# Side-chain substitutions in a minibinder against a Ramlibacter DUF2249 protein

The surface that the binder covers on the DUF2249 domain-containing protein from Ramlibacter has a hydrophobic centre and charged margins. Prolines, valines, a leucine and a methionine fill the middle, with arginines and glutamate at the edges. The binder, 93 residues in three helices, lays its first two helices across this patch. All structures are models, and every reported rise, fall or lack of change in binding is a computational estimate.

Target sequence, possibly one domain of the protein: MPGRSADNTTSDHAGPPMTPETDRPCSPPDDGECPPPTRAAAEQWHDGQTVHIDVRGMVPPQPLVAILRLVRSMPPAQVVAHLDRDPVMLYPELAELGWEASPMPGDAGEVRLLLRRIP

Starting binder: MEENDDEDARDEIYRLARELIILYLELEDMGDDDTKELKDKAQKVFYILWPLANGGSGSGSAEEVLRIVKKMVEELKKKMEELKKKKKKDEED

Here is the predicted structure of the unmutated complex.
Amino acid sequence: MPGRSADNTTSDHAGPPMTPETDRPCSPPDDGECPPPTRAAAEQWHDGQTVHIDVRGMVPPQPLVAILRLVRSMPPAQVVAHLDRDPVMLYPELAELGWEASPMPGDAGEVRLLLRRIP
Amino acid sequence: MEENDDEDARDEIYRLARELIILYLELEDMGDDDTKELKDKAQKVFYILWPLANGGSGSGSAEEVLRIVKKMVEELKKKMEELKKKKKKDEED
């Protein structure tokens, strides 16, 4: 009866598991937690003649990059950008592209900018 | 509070942040498999640098981080040049 002592006794000690949080599929790369808002791409949508771009939840520099790509490749009359914070480094880059930015009223915790091409 | 070190550090932080944004845009324009790793590194460096730009405190760790970031930006620029040369050769046919 060889199977008696090998299996069962060794498994007894494995009871207190090392299974707590380590089994979570959401690995903590840089955030350290499973954040809801890590967006790989900005959301864009049309509102009449205005293109909206929402970059909230993106890690810098992706918000600025996404906005700059939009204004470089798509020439809408105006863009409304929704951001988490004032993108102070965006303004000179927009000016070089012939765009200007004006603040708009936004929701709580939102920075909202109206981007227009300089006529 | 007129510490040249603080003002120099703040100027350097903004300059490096701007260089990283431009570098990231160039990497996206290239779009190669090789650029993906560099983009991820540039984003990570920018993420480390950006809170310093917002906080602006002249703590000792800020100076050390700035020195490391500056070195990483130089490495990224060097690798970008190497990729440009490699891509230029591939497109010459």

Each trial modifies the parent sequence, the best design up to that point, and is compared with it.

## 1. Tyr47→Glu

Tyr47→Glu makes predicted binding much stronger and is carried forward. The tyrosine, on binder helix 2, rests against the target's Val59 and Pro60, which the glutamate only grazes. Meanwhile binder Ile21 reaches target Pro61, and binder Trp50 reaches target Val88. Removing the bulky ring may let both helices settle more closely.

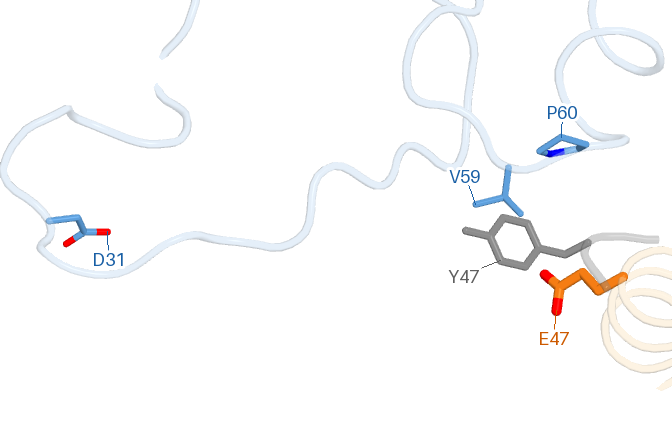
Tyr47→Glu near target Val59 and Pro60, with the old side chain in gray, the new one in orange and target residues in blue. Here and below, any dashes link polar atoms that lie close in one sampled model; the text counts only contacts that most of the models share.

## 2. Lys39→Leu

With Lys39→Leu, computed binding goes down. Neither side chain at this helix 2 position holds a lasting contact with the target. Some interactions lapse elsewhere, including the hydrogen bond from binder Gln43 to the backbone of target Pro60, but the contacts do not reveal why.

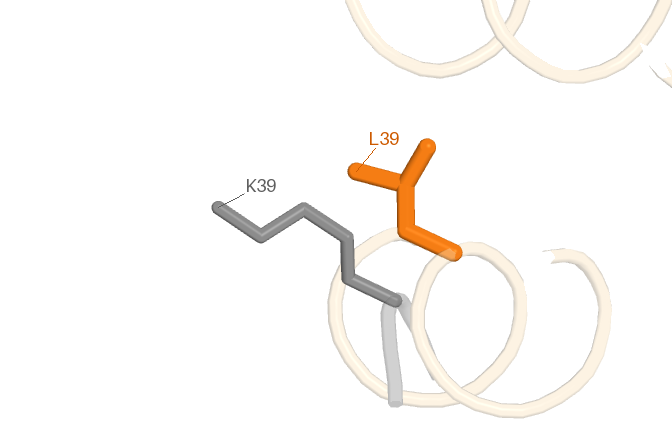
Lys39→Leu, with no target residue near enough to be drawn.

## 3. Arg18→Ala/Ile21→Glu/Glu28→Asp

Arg18→Ala/Ile21→Glu/Glu28→Asp sends computed binding sharply down, and no reliable complex emerges. In the parent sequence, these helix 1 residues span the site: Arg18 pairs with target Glu93 and Glu96, Ile21 lies against Pro61 and Met89, and Glu28 pairs with Arg69. Deleting one charge, placing another against nonpolar groups and shortening a third could each contribute.

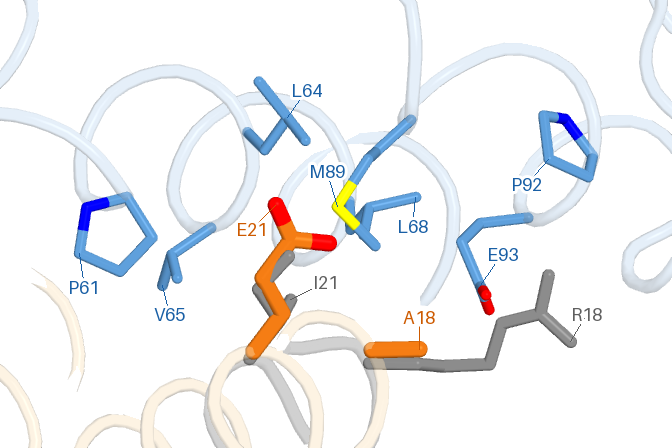
Ile21→Glu and Arg18→Ala laid onto the parent complex, near target Pro61, Leu64, Met89 and Glu93.

## 4. Ala17→Ser/Ile21→Val/Gln43→Leu

Predicted binding is far weaker for Ala17→Ser/Ile21→Val/Gln43→Leu, whose placement on the target is uncertain. Binder Ala17 and Ile21 both touch target Met89 in the parent sequence, so the substitutions make its surroundings more polar and less filled. Leucine also cannot make Gln43's hydrogen bonds to target Gln62 and the Pro60 backbone. The share of each is unknown.

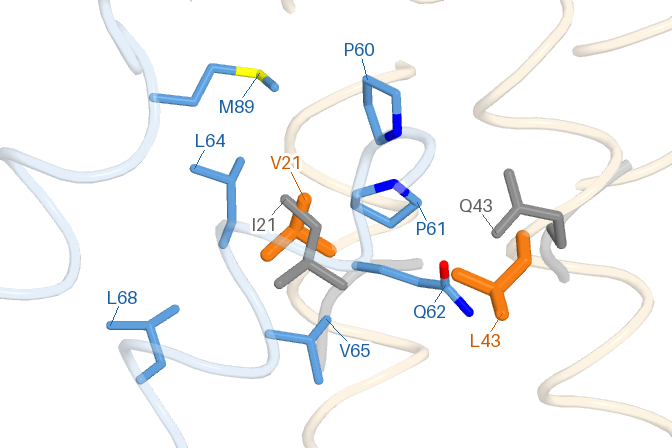
Ile21→Val and Gln43→Leu near target Pro60, Pro61, Gln62 and Met89.

## 5. Leu25→Gln/Glu28→Leu/Asp29→Tyr

Leu25→Gln/Glu28→Leu/Asp29→Tyr weakens predicted binding. Of Leu25's contacts with target Val65, Leu68 and Arg69, glutamine retains only Val65. Binder Glu28 and Asp29 give up their salt bridges to target Arg69, and Asp29 also its bridge to Arg72. Stripping acids from a stretch of helix 1 that faces arginines plausibly outweighs the packing gained elsewhere.

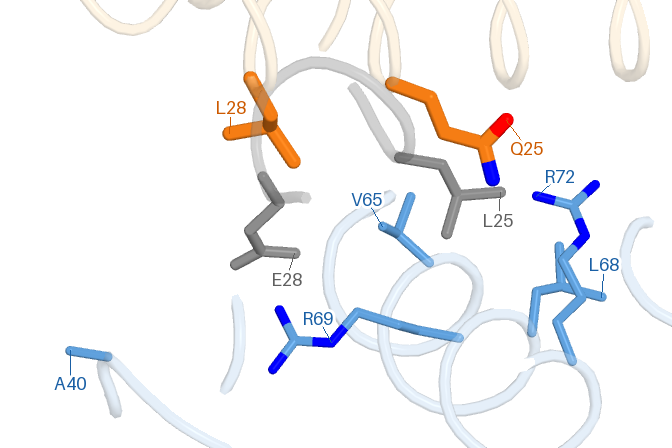
Leu25→Gln and Glu28→Leu near target Val65, Leu68, Arg69 and Arg72.

## 6. Leu25→Asp/Met72→Asn/Glu91→Lys

Computed binding goes up with Leu25→Asp/Met72→Asn/Glu91→Lys, and all three substitutions join the parent sequence. Asp25 gives up target Leu68 but stays against Val65, adding a salt bridge and a backbone hydrogen bond with Arg69. Binder positions 72 and 91, on helix 3, have no persistent target contact before or after. The aspartate is thus the likeliest contributor, although it is not tested alone.

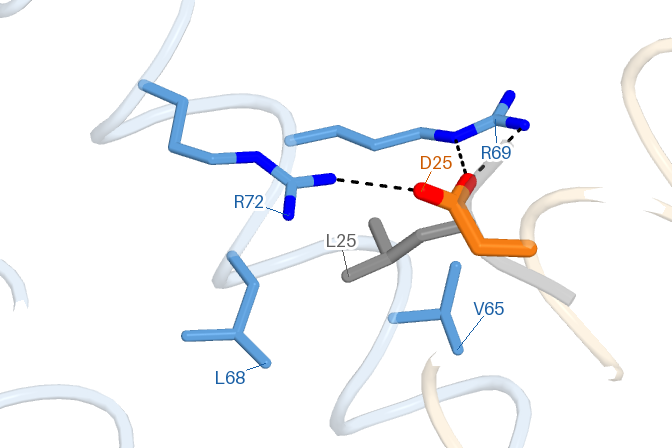
Leu25→Asp near target Val65, Leu68, Arg69 and Arg72.

## 7. Ala53→Tyr

Ala53→Tyr leaves predicted binding much weaker, without a dependable model of the complex. The alanine's methyl group, on helix 2, sits directly against target Met89. An aromatic ring probably needs more room than this close approach allows.

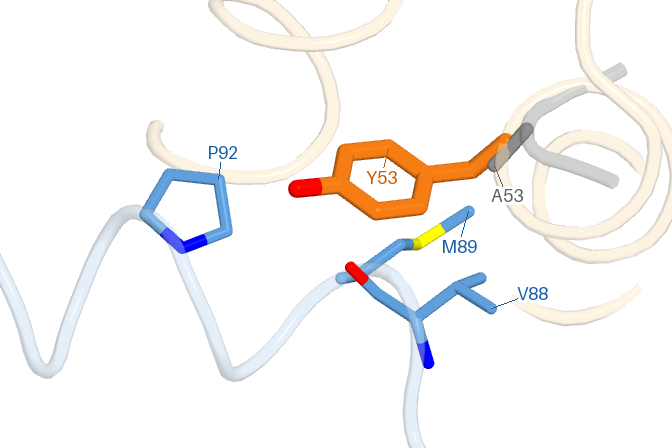
Ala53→Tyr laid onto the parent complex, near target Val88, Met89 and Pro92.

## 8. Arg18→Leu/Asp25→Ala/Leu49→Phe

For Arg18→Leu/Asp25→Ala/Leu49→Phe, computed binding goes down steeply. Leu18 still touches target Glu93 but cannot form salt bridges with it or Glu96. Ala25 keeps the backbone hydrogen bond with target Arg69 while losing the charge pairing. On helix 2, Phe49 fails to maintain the leucine's contact with target Met89. Both margins and the centre suffer together, so no single cause stands out.

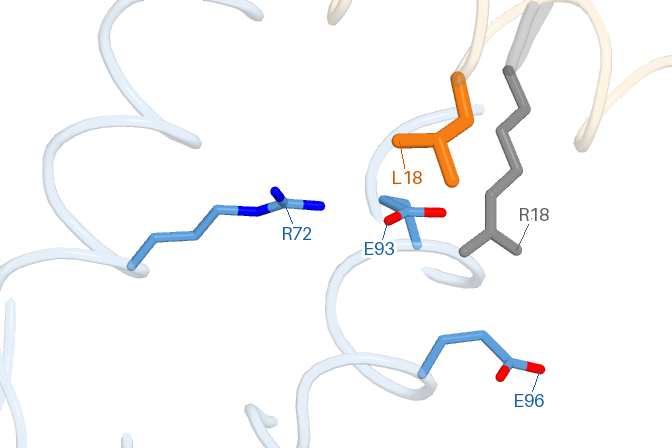
Arg18→Leu near target Arg72, Glu93 and Glu96.

## 9. Tyr14→Glu/Arg18→Ala/Asp25→Arg

Predicted binding is weaker with Tyr14→Glu/Arg18→Ala/Asp25→Arg. The helix 1 tyrosine covers target Met89 and Pro92, whereas glutamate merely brushes Pro92. Ala18 forfeits the salt bridges to the target's glutamates. Arg25 lies along target Val65 and Arg69 but brings its positive charge close to Arg72. Lost packing and poorer charge matching may both matter.

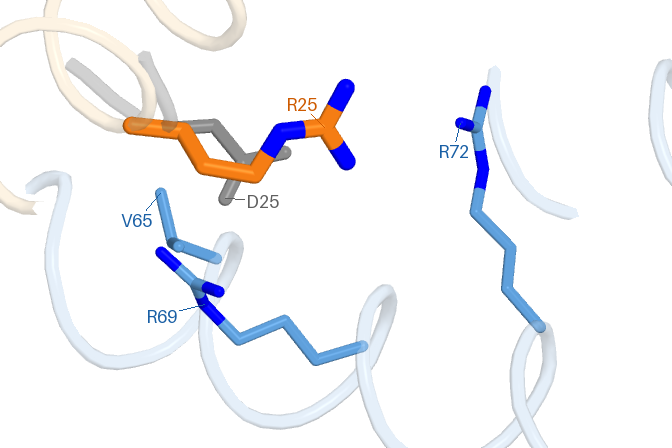
Asp25→Arg near target Val65, Arg69 and Arg72.

## 10. Arg18→Lys

Arg18→Lys leaves computed binding essentially unchanged, and the parent sequence retains arginine. Lysine still lies against target Glu93 and forms a salt bridge with Glu96, though no longer with Glu93. A long, positively charged side chain appears to be sufficient here.

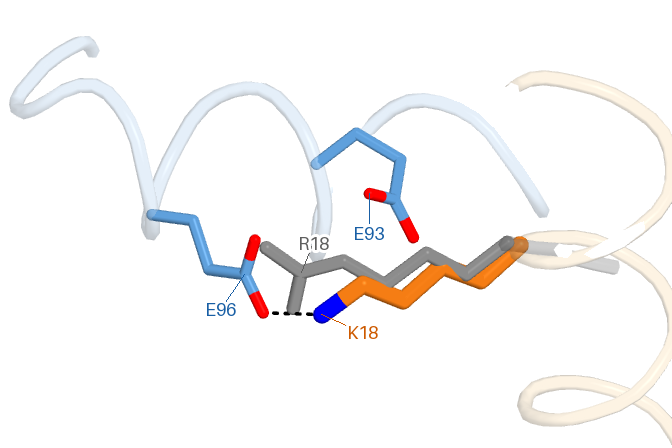
Arg18→Lys near target Glu93 and Glu96.

## 11. Glu28→Lys/Asp29→Arg/Ala53→Arg

With Glu28→Lys/Asp29→Arg/Ala53→Arg, predicted binding is far weaker and the binder adopts a different position. Both salt bridges from positions 28 and 29 to target Arg69 disappear, and Arg29 ends up near the like-charged target Arg85. Arg53 pairs with target Glu93 instead of touching Met89. Charge reversal and added bulk could each displace the binder.

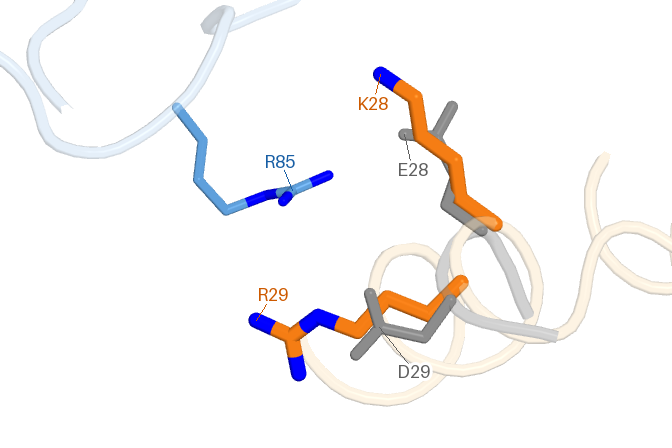
Glu28→Lys and Asp29→Arg near target Arg85, with the old binder laid onto the new arrangement.

## 12. Tyr24→His

Computed binding drops a long way with Tyr24→His, and the model offers no trustworthy placement. The tyrosine extends from helix 1 over target Pro61, Gln62 and Val65. Histidine's smaller, more polar ring is probably a poor cover for this largely nonpolar surface.

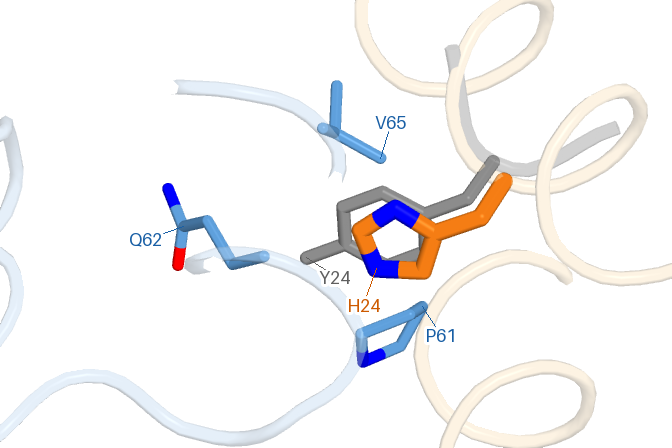
Tyr24→His laid onto the parent complex, near target Pro61, Gln62 and Val65.

## 13. Tyr24→Trp/Asp25→Leu/Asn54→Asp

Tyr24→Trp/Asp25→Leu/Asn54→Asp makes predicted binding much weaker. Despite its size, tryptophan keeps only target Val65 of the tyrosine's partners, suggesting that shape matters at position 24. Leu25 regains target Leu68, but the salt bridges from binder positions 25 and 29 to Arg69 vanish. On helix 2, Asp54 trades packing against target Val88 for a salt bridge with Arg85. These effects cannot be separated.

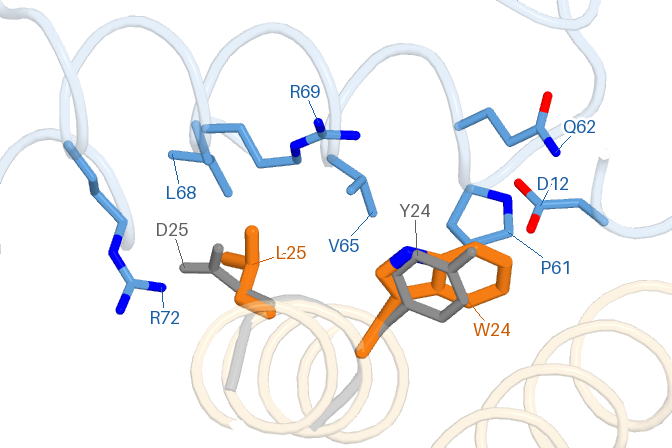
Tyr24→Trp and Asp25→Leu near target Pro61, Val65, Leu68 and Arg69, with the old binder laid onto the new arrangement.

## 14. Tyr14→Arg

Under Tyr14→Arg, computed binding goes down. Arginine reaches target Pro92 but, like glutamate earlier, misses Met89. Since opposite charges lose the same contact, the missing ring is a likelier explanation than the sign of the charge.

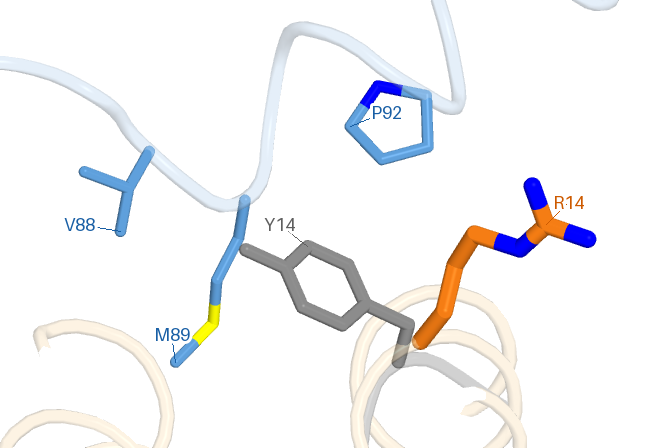
Tyr14→Arg near target Val88, Met89 and Pro92.

## 15. Tyr14→Phe/Arg18→Lys/Trp50→Tyr

Predicted binding is stronger with Tyr14→Phe/Arg18→Lys/Trp50→Tyr, which becomes the parent sequence. Phe14 preserves the contacts with target Met89 and Pro92, so the hydroxyl seems dispensable. On helix 2, Tyr50 keeps target Arg85 and Met89, exchanges Pro87 for Val88, and forms a hydrogen bond to the Asp86 backbone. Because Lys18 alone is neutral, the gain probably comes from one or both aromatic substitutions.

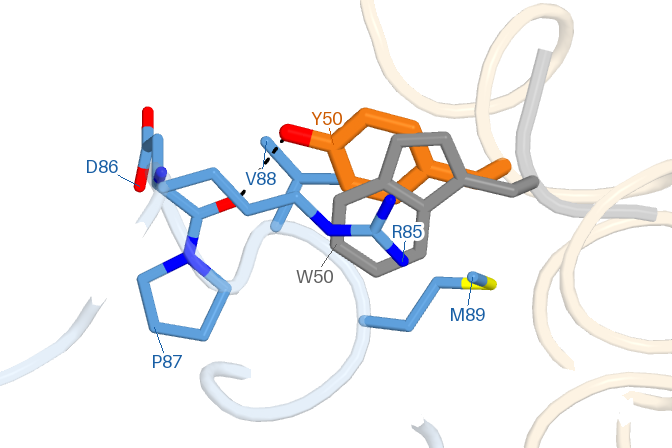
Trp50→Tyr near target Arg85, Asp86, Pro87, Val88 and Met89.

## 16. Phe14→Ile/Ile21→Val/Asp29→Thr

Phe14→Ile/Ile21→Val/Asp29→Thr brings a large fall in computed binding. Ile14 loses target Met89, hinting that hydrophobicity without a ring is insufficient. Val21 keeps target Leu64 and adds Val65, while Thr29 replaces a salt bridge to Arg69 with a hydrogen bond. Helix 2 also loosens: binder Glu47 loses a salt bridge with target Arg85, and Tyr50 parts from Asp86 and Val88. No one substitution can be blamed.

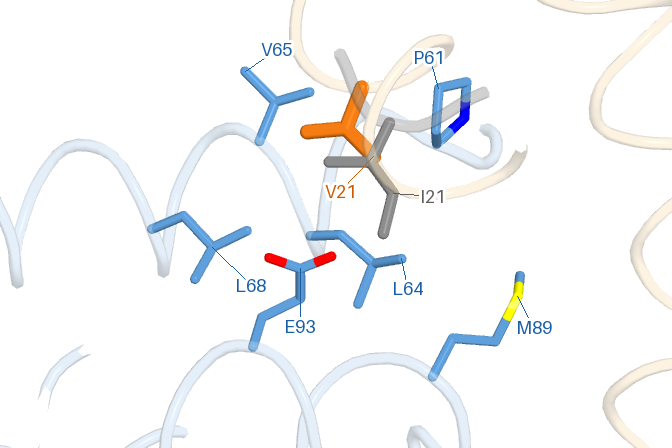
Ile21→Val near target Pro61, Leu64, Val65 and Met89.

## 17. Gln43→Glu

Gln43→Glu lowers computed binding. Both side chains rest against target Val59, and binder Tyr50 even gains a contact with Pro60, so packing does not explain the decline. An unpaired charge beside this nonpolar loop may be unfavorable.

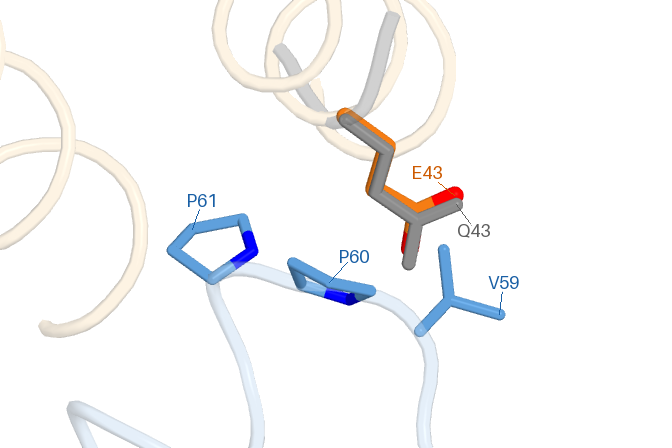
Gln43→Glu near target Val59, Pro60 and Pro61, with the old binder laid onto the new arrangement.

## 18. Ala53→Tyr

In the current parent sequence, Ala53→Tyr again makes predicted binding far weaker. This time the ring is modelled against target Val88 and Met89, but binder Tyr50 and Asn54 lose Val88, and Glu47 loses its salt bridge with target Arg85. The ring seems to gain contacts by displacing its neighbors on helix 2.

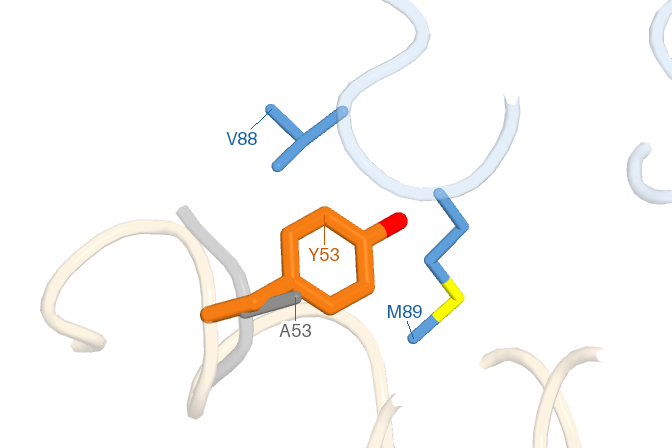
Ala53→Tyr near target Val88 and Met89.

## The resulting design and what the target favors

The best design comes from trial 15 and carries Tyr14→Phe/Arg18→Lys/Leu25→Asp/Tyr47→Glu/Trp50→Tyr/Met72→Asn/Glu91→Lys. Its predicted binding is much stronger than that of the starting binder, and its interface is modelled with confidence.

Final binder: MEENDDEDARDEIFRLAKELIILYDELEDMGDDDTKELKDKAQKVFEILYPLANGGSGSGSAEEVLRIVKKNVEELKKKMEELKKKKKKDKED

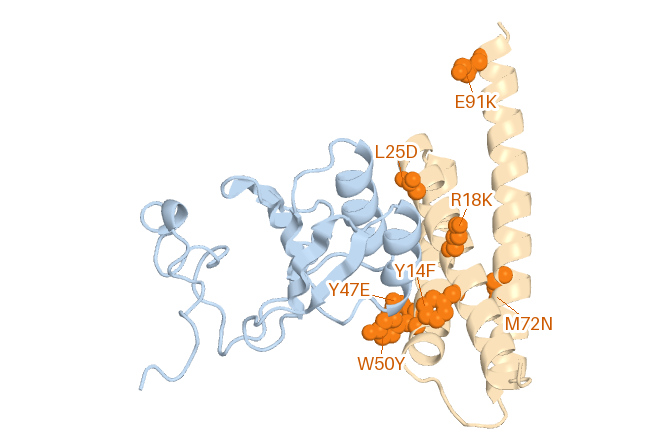
The whole final complex, with the target in pale blue, the binder in pale orange and side chains that differ from the start as orange spheres.

The predictions favor a close-fitting nonpolar enclosure around target Met89, supplied by binder Phe14, Ala17, Phe46, Leu49, Tyr50 and Ala53. Position 14 does best with an aromatic ring, and position 53 with a small side chain. Tyr24 suits target Pro61, Gln62 and Val65, with Ile21 nearby against Leu64. Tyr50 combines packing with a backbone hydrogen bond, although its benefit is not isolated.

At the margins, the predictions favor complementary charge: lysine or arginine at binder position 18 for target Glu93 and Glu96, and acids at 25, 28 and 29 near target Arg69, though the evidence for those acids comes from combined substitutions. Glutamate at binder position 47, which ends up paired with target Arg85, is strongly preferred to tyrosine.

The models argue against bulk at binder position 53, histidine at 24, a charge at 14, glutamate at 43 and positive residues facing the target's arginines. Even a position without direct contact can matter, as leucine at 39 suggests.